# Designing a minibinder for cobalt-precorrin-5A hydrolase

The target is cobalt-precorrin-5A hydrolase from Methanosarcinales, possibly a single domain of it.

Target sequence: MIVGIGARRGVTKQEVIDAVSVCLSDLNLSLTDVDSFASSVLKADEAGLIEAVAELGKSIQFLPDDVLNETVPESESQAERFGLKGVAEPAALALSIHKKLISKKKVYGRVTIAVAE

Starting binder sequence: QSVKKILKKLIKILKKIIEEPRDEDFEEFRKYYKEFKKQEKNNPNEIDPRDLAEFLDLFDIFIIQ

Here is the predicted structure of the unmutated complex.
Amino acid sequence: MIVGIGARRGVTKQEVIDAVSVCLSDLNLSLTDVDSFASSVLKADEAGLIEAVAELGKSIQFLPDDVLNETVPESESQAERFGLKGVAEPAALALSIHKKLISKKKVYGRVTIAVAE
Amino acid sequence: QSVKKILKKLIKILKKIIEEPRDEDFEEFRKYYKEFKKQEKNNPNEIDPRDLAEFLDLFDIFIIQ
């Protein structure tokens, strides 16, 4: 499964780890079910996000706008007026095999998570 | 013109949208953002990191999710 992740600028490593832990627990999933993480290139300089994913033993891809915009997310995003589709759902879908959301985006403090397969 | 001027323009447009959203400002943003992405790809070393940080902080209001 692919974990699509968005976060406020300045998010800490621990905020991301805690958010992922809560999300996977709510879905009855473990880290072994996660193939990789995905986000937007707009988040590619967020050290907290990068460090959290590395501590969890996983990789993260930062995807360009054109890749994210080819997806069909289920939830609306404020980014749509700017010509974008958001972060969490588009990123999860973009790397997923079946293009199916297991979980629509949910907010965990300053972190937003969606899961796709 | 230059990636520096484009980025400063984007910051200005975002500040206007934050104060009062108007359709023409979103249209202008999309035009300049397309050009910024082109210039970022072609001239990545010409991006002022202070302006990029300000742009990303403002844009984050809308993009987080």

Every structure and outcome here is computed by a predictive model, and none comes from a binding measurement.

## The third helix and the tail

What does glutamate do in place of Asp57? This aspartate, on the binder's third helix, forms a salt bridge with the target's Arg9. The mutation is predicted to be neutral, so the starting design remains the reference, the best design so far. Glutamate keeps the bridge, suggesting that the flexible arginine can accommodate either length.

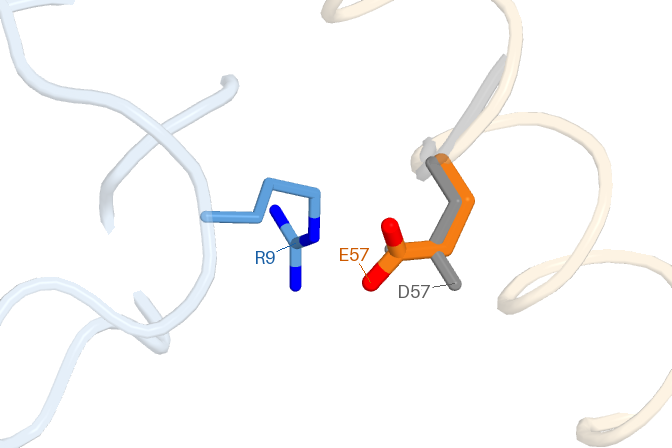
Glutamate in place of Asp57 near the target's Arg9, with the old side chain gray, the new one orange and target residues blue. In every panel, a dashed line is a polar contact in that particular model; some don't hold up in repeat predictions, and the text doesn't count them.

How about aspartate in place of Gln65? The binder's last residue only grazes the target's Lys105. Predicted binding is improved, and this becomes the reference. The aspartate forms a salt bridge with Lys105, a hydrogen bond with Ser77, and backbone hydrogen bonds with Val87 and Ala88. A negative charge beside the lysine probably helps secure the tail.

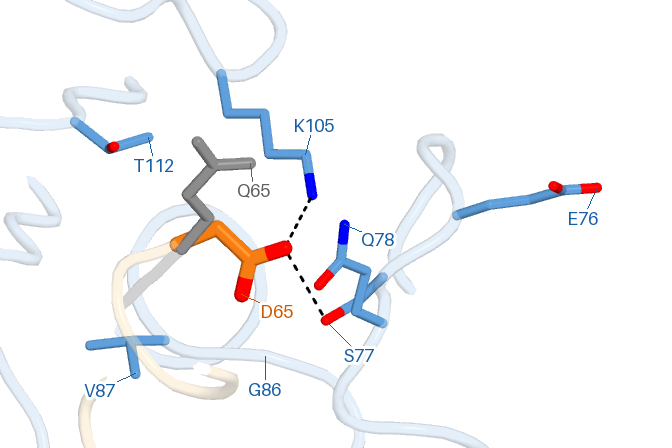
Aspartate in place of Gln65, with target residues including Ser77, Val87 and Lys105.

What happens with valine in place of Ile63? This tail isoleucine rests against the target's Ala79, while its backbone hydrogen-bonds to Lys43. The modelled interface deteriorates, and isoleucine stays. Valine keeps the hydrogen bond but touches Leu42 instead of Ala79. One carbon shorter, it may fill this nonpolar space less completely.

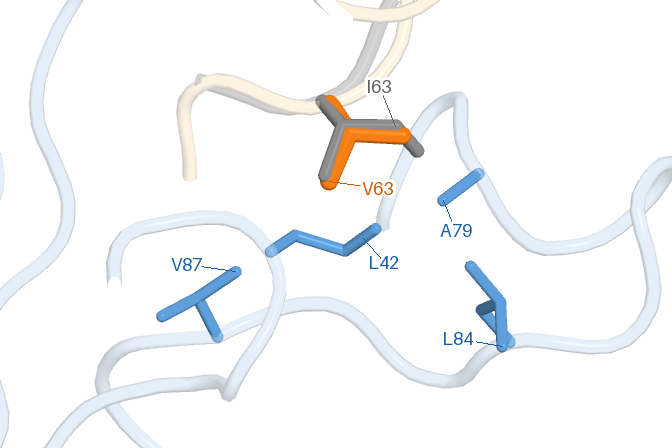
Valine in place of Ile63, among the target's Leu42, Ala79, Leu84 and Val87.

## Around the target's Arg81, Phe82 and Leu42

What follows from leucine in place of Ile17 and tyrosine in place of Phe26? Ile17, on the first helix, touches the target's Phe82, and Phe26, on the second, lies against Arg81 and Phe82. The calculation disfavors the pair, and both are dropped. The new residues keep those partners, but the tail loses some contact with the target's Ala7 and Lys105. Neither mutation can be blamed separately.

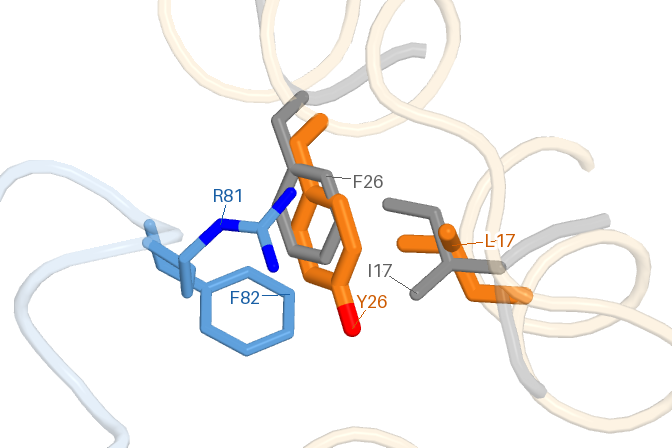
Leucine in place of Ile17 and tyrosine in place of Phe26, beside the target's Arg81 and Phe82.

And tyrosine in place of Arg30, with threonine in place of Asp57? The binder's Arg30 hydrogen-bonds to the backbone of the target's Arg81 and leans on Phe82 and Gly83, while Asp57 pairs with Arg9. This step is predicted to be strongly deleterious and is discarded. The model can no longer place the binder reliably. Either lost polar interaction could be responsible, or both.

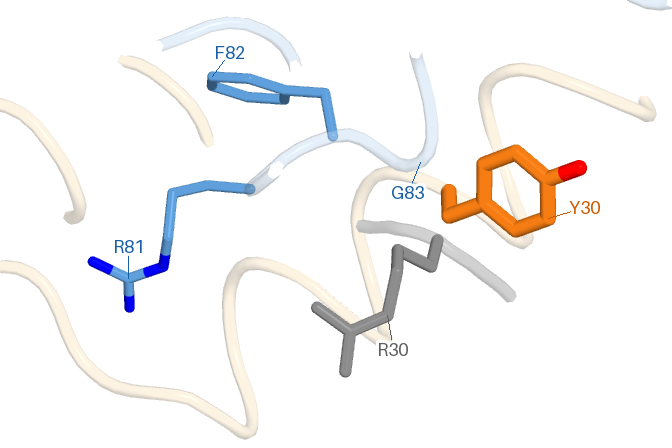
Tyrosine in place of Arg30, with the target's Arg81, Phe82 and Gly83.

What comes of tyrosine in place of Leu52? This third-helix leucine has no lasting contact with the target. The modelled interface improves greatly, giving a new reference. Tyrosine just brushes the target's Leu42, and the binder's Ile64 gains a backbone hydrogen bond to Thr112. Such modest changes hardly explain the gain, though the ring might steady the helix.

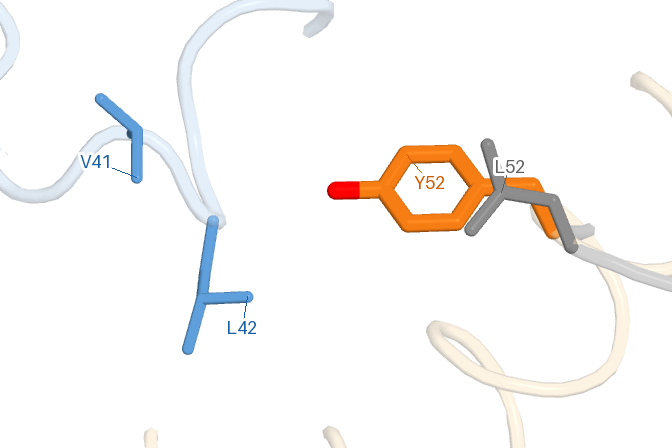
Tyrosine in place of Leu52, near the target's Val41 and Leu42.

How does lysine fare in place of Leu14? From the first helix, the leucine touches the target's Phe82. Predicted binding is sharply reduced, so leucine is retained. No dependable binding arrangement emerges. A charge in these nonpolar surroundings would probably be costly, whether to the interface or to the binder's own core.

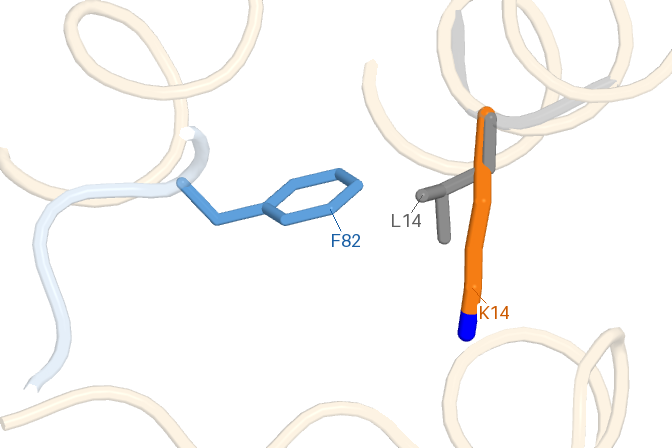
Lysine in place of Leu14 near the target's Phe82, with the variant laid onto the earlier design's pose.

What is the effect of valine in place of Phe29? This second-helix ring also meets the target's Phe82. The mutation is predicted to be very harmful and is set aside. Valine still reaches Phe82 and the binder's Asp60 gains a backbone hydrogen bond to Arg8, but Ile64 loses its bond to Thr112. The small, branched side chain likely leaves a gap and suits the helix poorly.

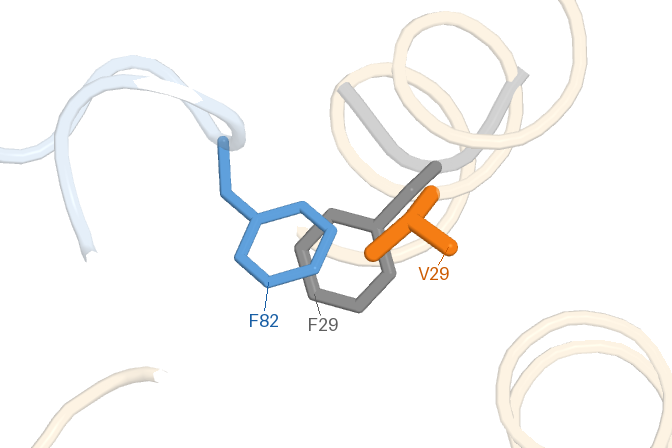
Valine in place of Phe29, next to the target's Phe82.

## The second helix and the tail

What about leucine in place of Tyr33? The binder's tyrosine lies against the target's Asp65 and hydrogen-bonds to it. The calculation strongly disfavors the change, leaving the reference as it was. Leucine only skims the target's Phe82 and Leu84, the binder's Lys37 now touches that aspartate, and Ile64 again loses its bond to Thr112. The ring's reach, its hydroxyl or both seem to matter.

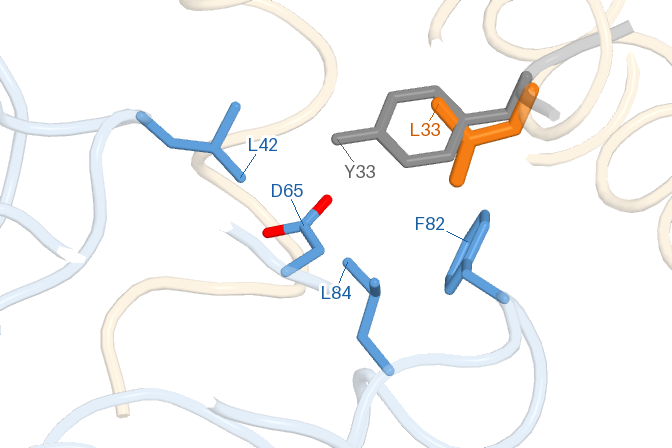
Leucine in place of Tyr33, with the target's Leu42, Asp65, Phe82 and Leu84.

How does the design respond to glutamate in place of Phe26 and phenylalanine in place of Tyr33? The old residues contact the target's Arg81 and Phe82, and its Asp65, respectively. Predicted binding falls steeply, and neither mutation is kept. The binder's position becomes uncertain. One change puts a charge beside Phe82 and the other removes a hydrogen-bonding hydroxyl, but their effects cannot be separated.

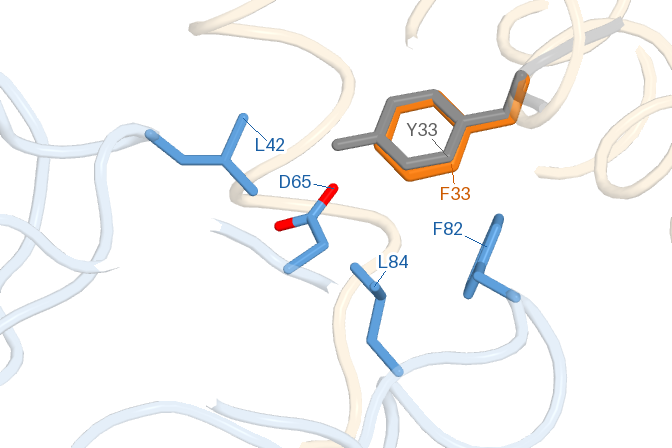
Phenylalanine in place of Tyr33 near the target's Leu42, Asp65, Phe82 and Leu84, with the variant laid onto the earlier design's pose.

Does glutamate in place of Asp23 make a difference? Early in the second helix, this aspartate forms a salt bridge with the target's Arg81. Predicted binding is essentially unchanged, and the reference keeps aspartate. The bridge survives, so here too the exact length of the acid seems unimportant.

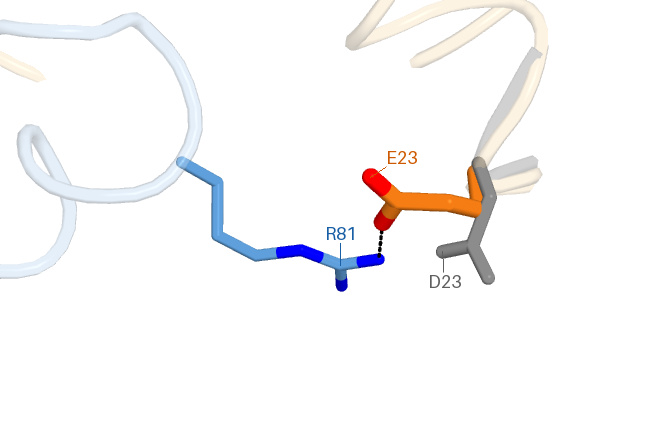
Glutamate in place of Asp23, beside the target's Arg81.

Where do tyrosine in place of Phe62 and glutamate in place of the binder's Asp65 lead? Phe62, ending the third helix, touches the target's Phe82 and shares a backbone hydrogen bond with Ala79. The aspartate engages Ser77, Val87, Ala88 and Lys105. The pair is predicted to be deleterious and goes no further. The Ala79 bond and the Ser77 contacts disappear, while the rest hold. Either larger side chain might disturb a close fit.

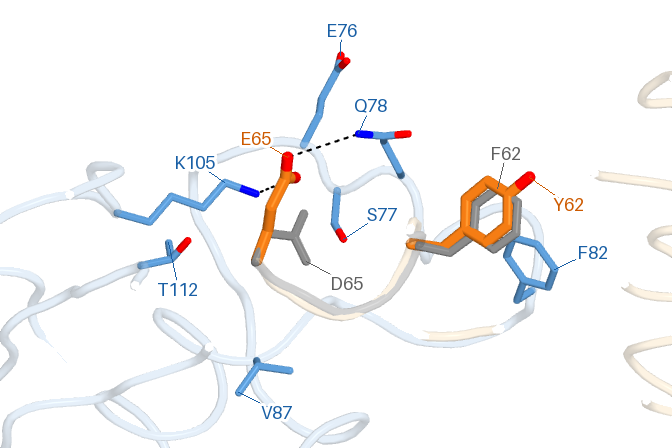
Tyrosine in place of Phe62 and glutamate in place of the binder's Asp65, with target residues including Ser77, Phe82 and Lys105.

## The target's loops and the Phe82 patch

What results from serine in place of Lys12 and serine in place of Asp60? Lys12, on the first helix, makes no consistent target contact. Asp60, on the third, forms salt bridges with the target's Arg8 and Lys43 and hydrogen-bonds to Arg9's backbone. The calculation favors this step, and both serines enter the reference.

Ser12 stays clear of the target. Ser60 gives up the bridges but makes hydrogen bonds involving the backbone with Leu42 and Lys43. The binder's Ile63 gains contact with Phe82 and Leu84, while Ile17, Leu56 and Ile64 each lose an interaction. A smaller residue at 60 may let the binder settle differently, though neither serine is tested alone.

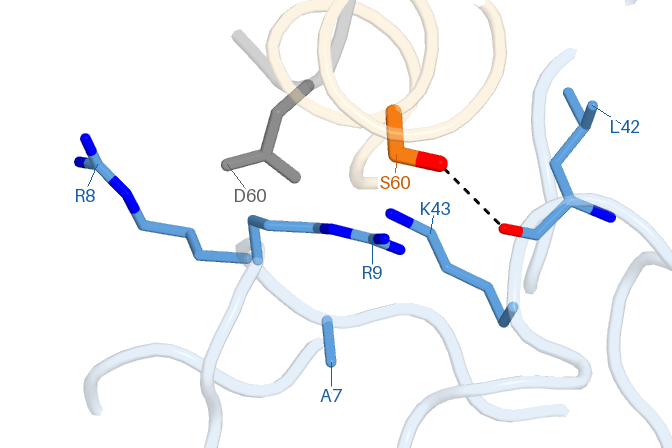
Serine in place of Asp60, among the target's Ala7, Arg8, Arg9, Leu42 and Lys43.

How does histidine do in place of Arg30? The binder's arginine runs along the target's Arg81, Phe82 and Gly83, hydrogen-bonding to Arg81's backbone. The modelled interface deteriorates badly, so arginine stays. Histidine retains only the Phe82 contact and is probably too short to make the hydrogen bond. The loss of arginine may also have contributed when tyrosine was tried here.

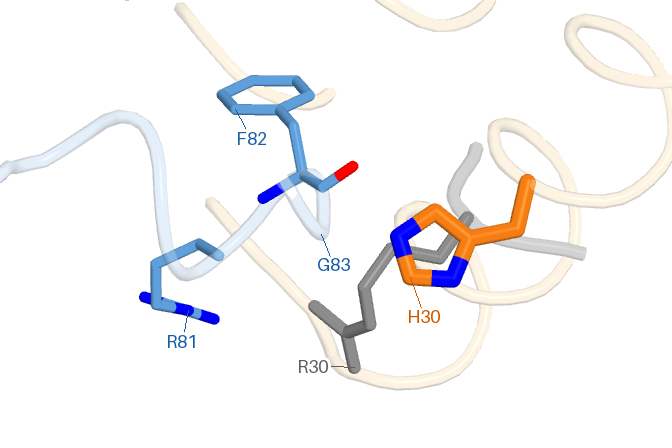
Histidine in place of Arg30, by the target's Arg81, Phe82 and Gly83.

What does leucine bring in place of Phe26? The binder's ring sits against the target's Arg81 and Phe82. This mutation is predicted to be highly harmful and is not adopted. The model finds no trustworthy placement for the binder. Being nonpolar is apparently not enough, and a flat ring may be needed: of the replacements tried here, only tyrosine left a well-defined complex.

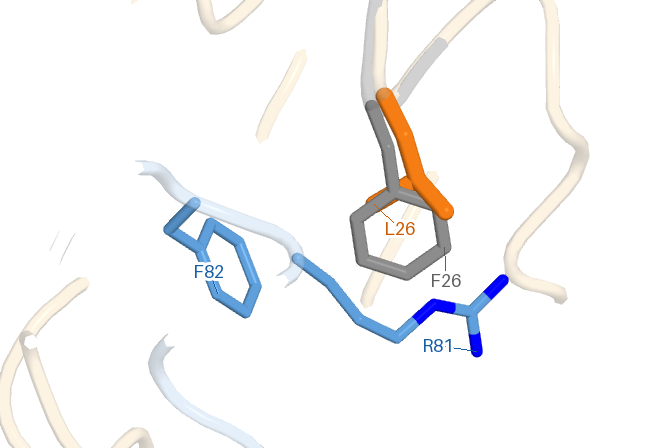
Leucine in place of Phe26 near the target's Arg81 and Phe82, with the variant laid onto the earlier design's pose.

What if arginine goes in place of Lys37 and tyrosine in place of Phe59? Lys37, on the second helix, lightly contacts the target's Asp65, and Phe59, on the third, nestles among Leu42, Phe82 and Leu84. Predicted binding is much reduced, and the reference stands. Arginine forms a salt bridge with the target's Asp66, tyrosine loses Leu84, and the binder's Ser60 loses its bond to Leu42. This step alone cannot apportion the damage.

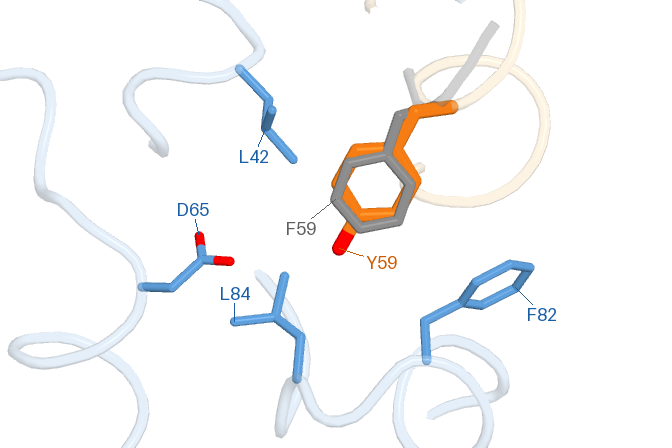
Tyrosine in place of Phe59, with the target's Leu42, Asp65, Phe82 and Leu84.

And aspartate in place of Ile61? This third-helix isoleucine has no persistent partner on the target. The mutation is predicted to be beneficial and joins the reference. Asp61 lies against the target's Arg9, hydrogen-bonds to its backbone, and uses its own backbone to bond with Arg8. The binder's Ser60 gains a hydrogen bond to Lys43 and Ile64 regains Thr112, although Leu14 leaves Phe82. A small acid plausibly suits this positively charged loop.

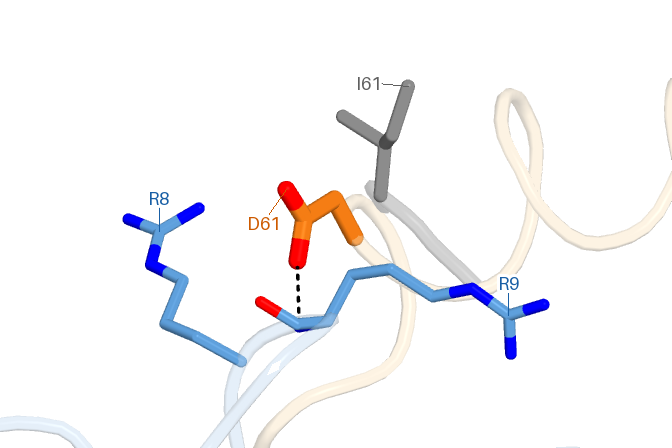
Aspartate in place of Ile61, beside the target's Arg8 and Arg9.

What does tyrosine in place of Phe59 do by itself? The phenylalanine still contacts the target's Leu42, Phe82 and Leu84. The change is heavily disfavored by the calculation, so phenylalanine remains. Leu84 contact is lost again, and among other shifts the binder's Lys37 loses the salt bridge it now has with the target's Asp65. The hydroxyl probably fits this nonpolar patch poorly, which could also account for the earlier paired result.

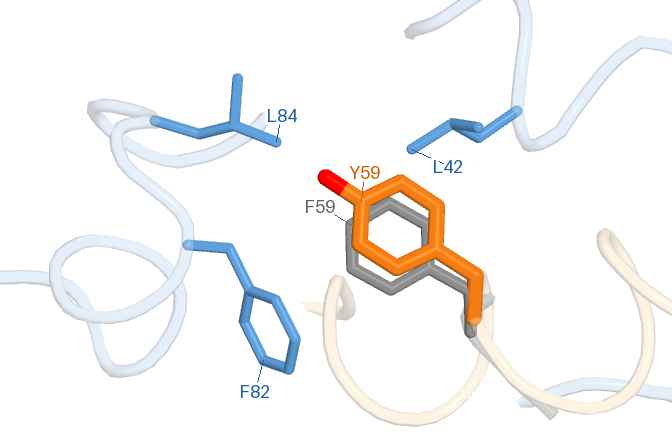
Tyrosine in place of Phe59, among the target's Leu42, Phe82 and Leu84.

## The far end of the second helix

Does tyrosine in place of the binder's Asn42 matter? The asparagine makes no regular contact with the target. The mutation is predicted to be harmless, with no clear gain, and is not carried forward. Tyrosine finds no partner either, presumably because it is too far away.

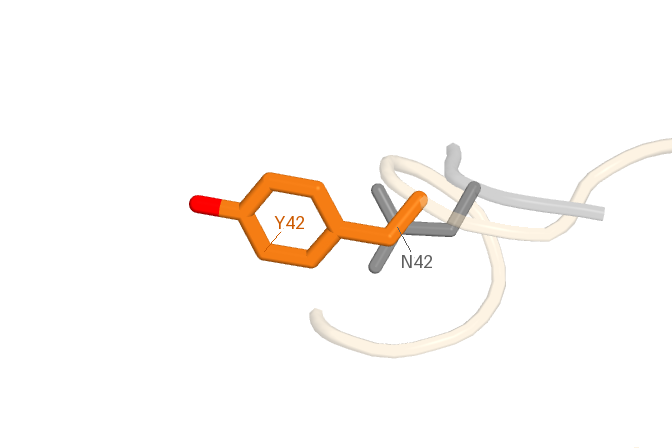
Tyrosine in place of the binder's Asn42, with no target residue close enough to be drawn.

## What the target asks of a binder

The best design carries Ser12, Tyr52, Ser60, Asp61 and Asp65. The calculation favors it greatly over the start and models its interface with confidence.

Final binder sequence: QSVKKILKKLISILKKIIEEPRDEDFEEFRKYYKEFKKQEKNNPNEIDPRDYAEFLDLFSDFIID

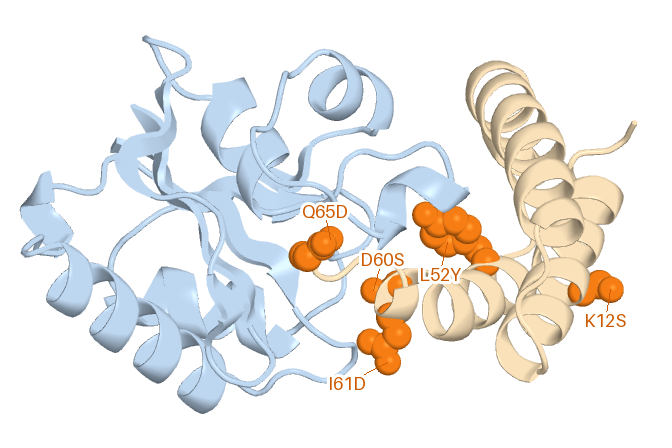
The whole final complex, with the target pale blue, the binder pale orange and side chains that differ from the start as orange spheres.

The predictions favor a nonpolar cluster around the target's Phe82, Leu42 and Leu84, with phenylalanine at binder positions 26, 29 and 59 and isoleucine at 63. Phe62 shares this patch, and Leu14 may support it from the core. Along the border, they favor Arg30 reaching the target's Arg81 backbone and Tyr33 meeting the target's Asp65.

Near the target's positive charges, they favor small acids: the binder's Asp61 at the Arg8–Arg9 loop and its Asp65 at Lys105. Binder positions 23 and 57 accept either aspartate or glutamate. Tyr52 is strongly favored for unclear reasons, while Ser60 has support only together with Ser12.

The changes to avoid, by these predictions, are smaller side chains at binder positions 26, 29, 30, 33 and 63, lysine at 14, and an added hydroxyl at 59.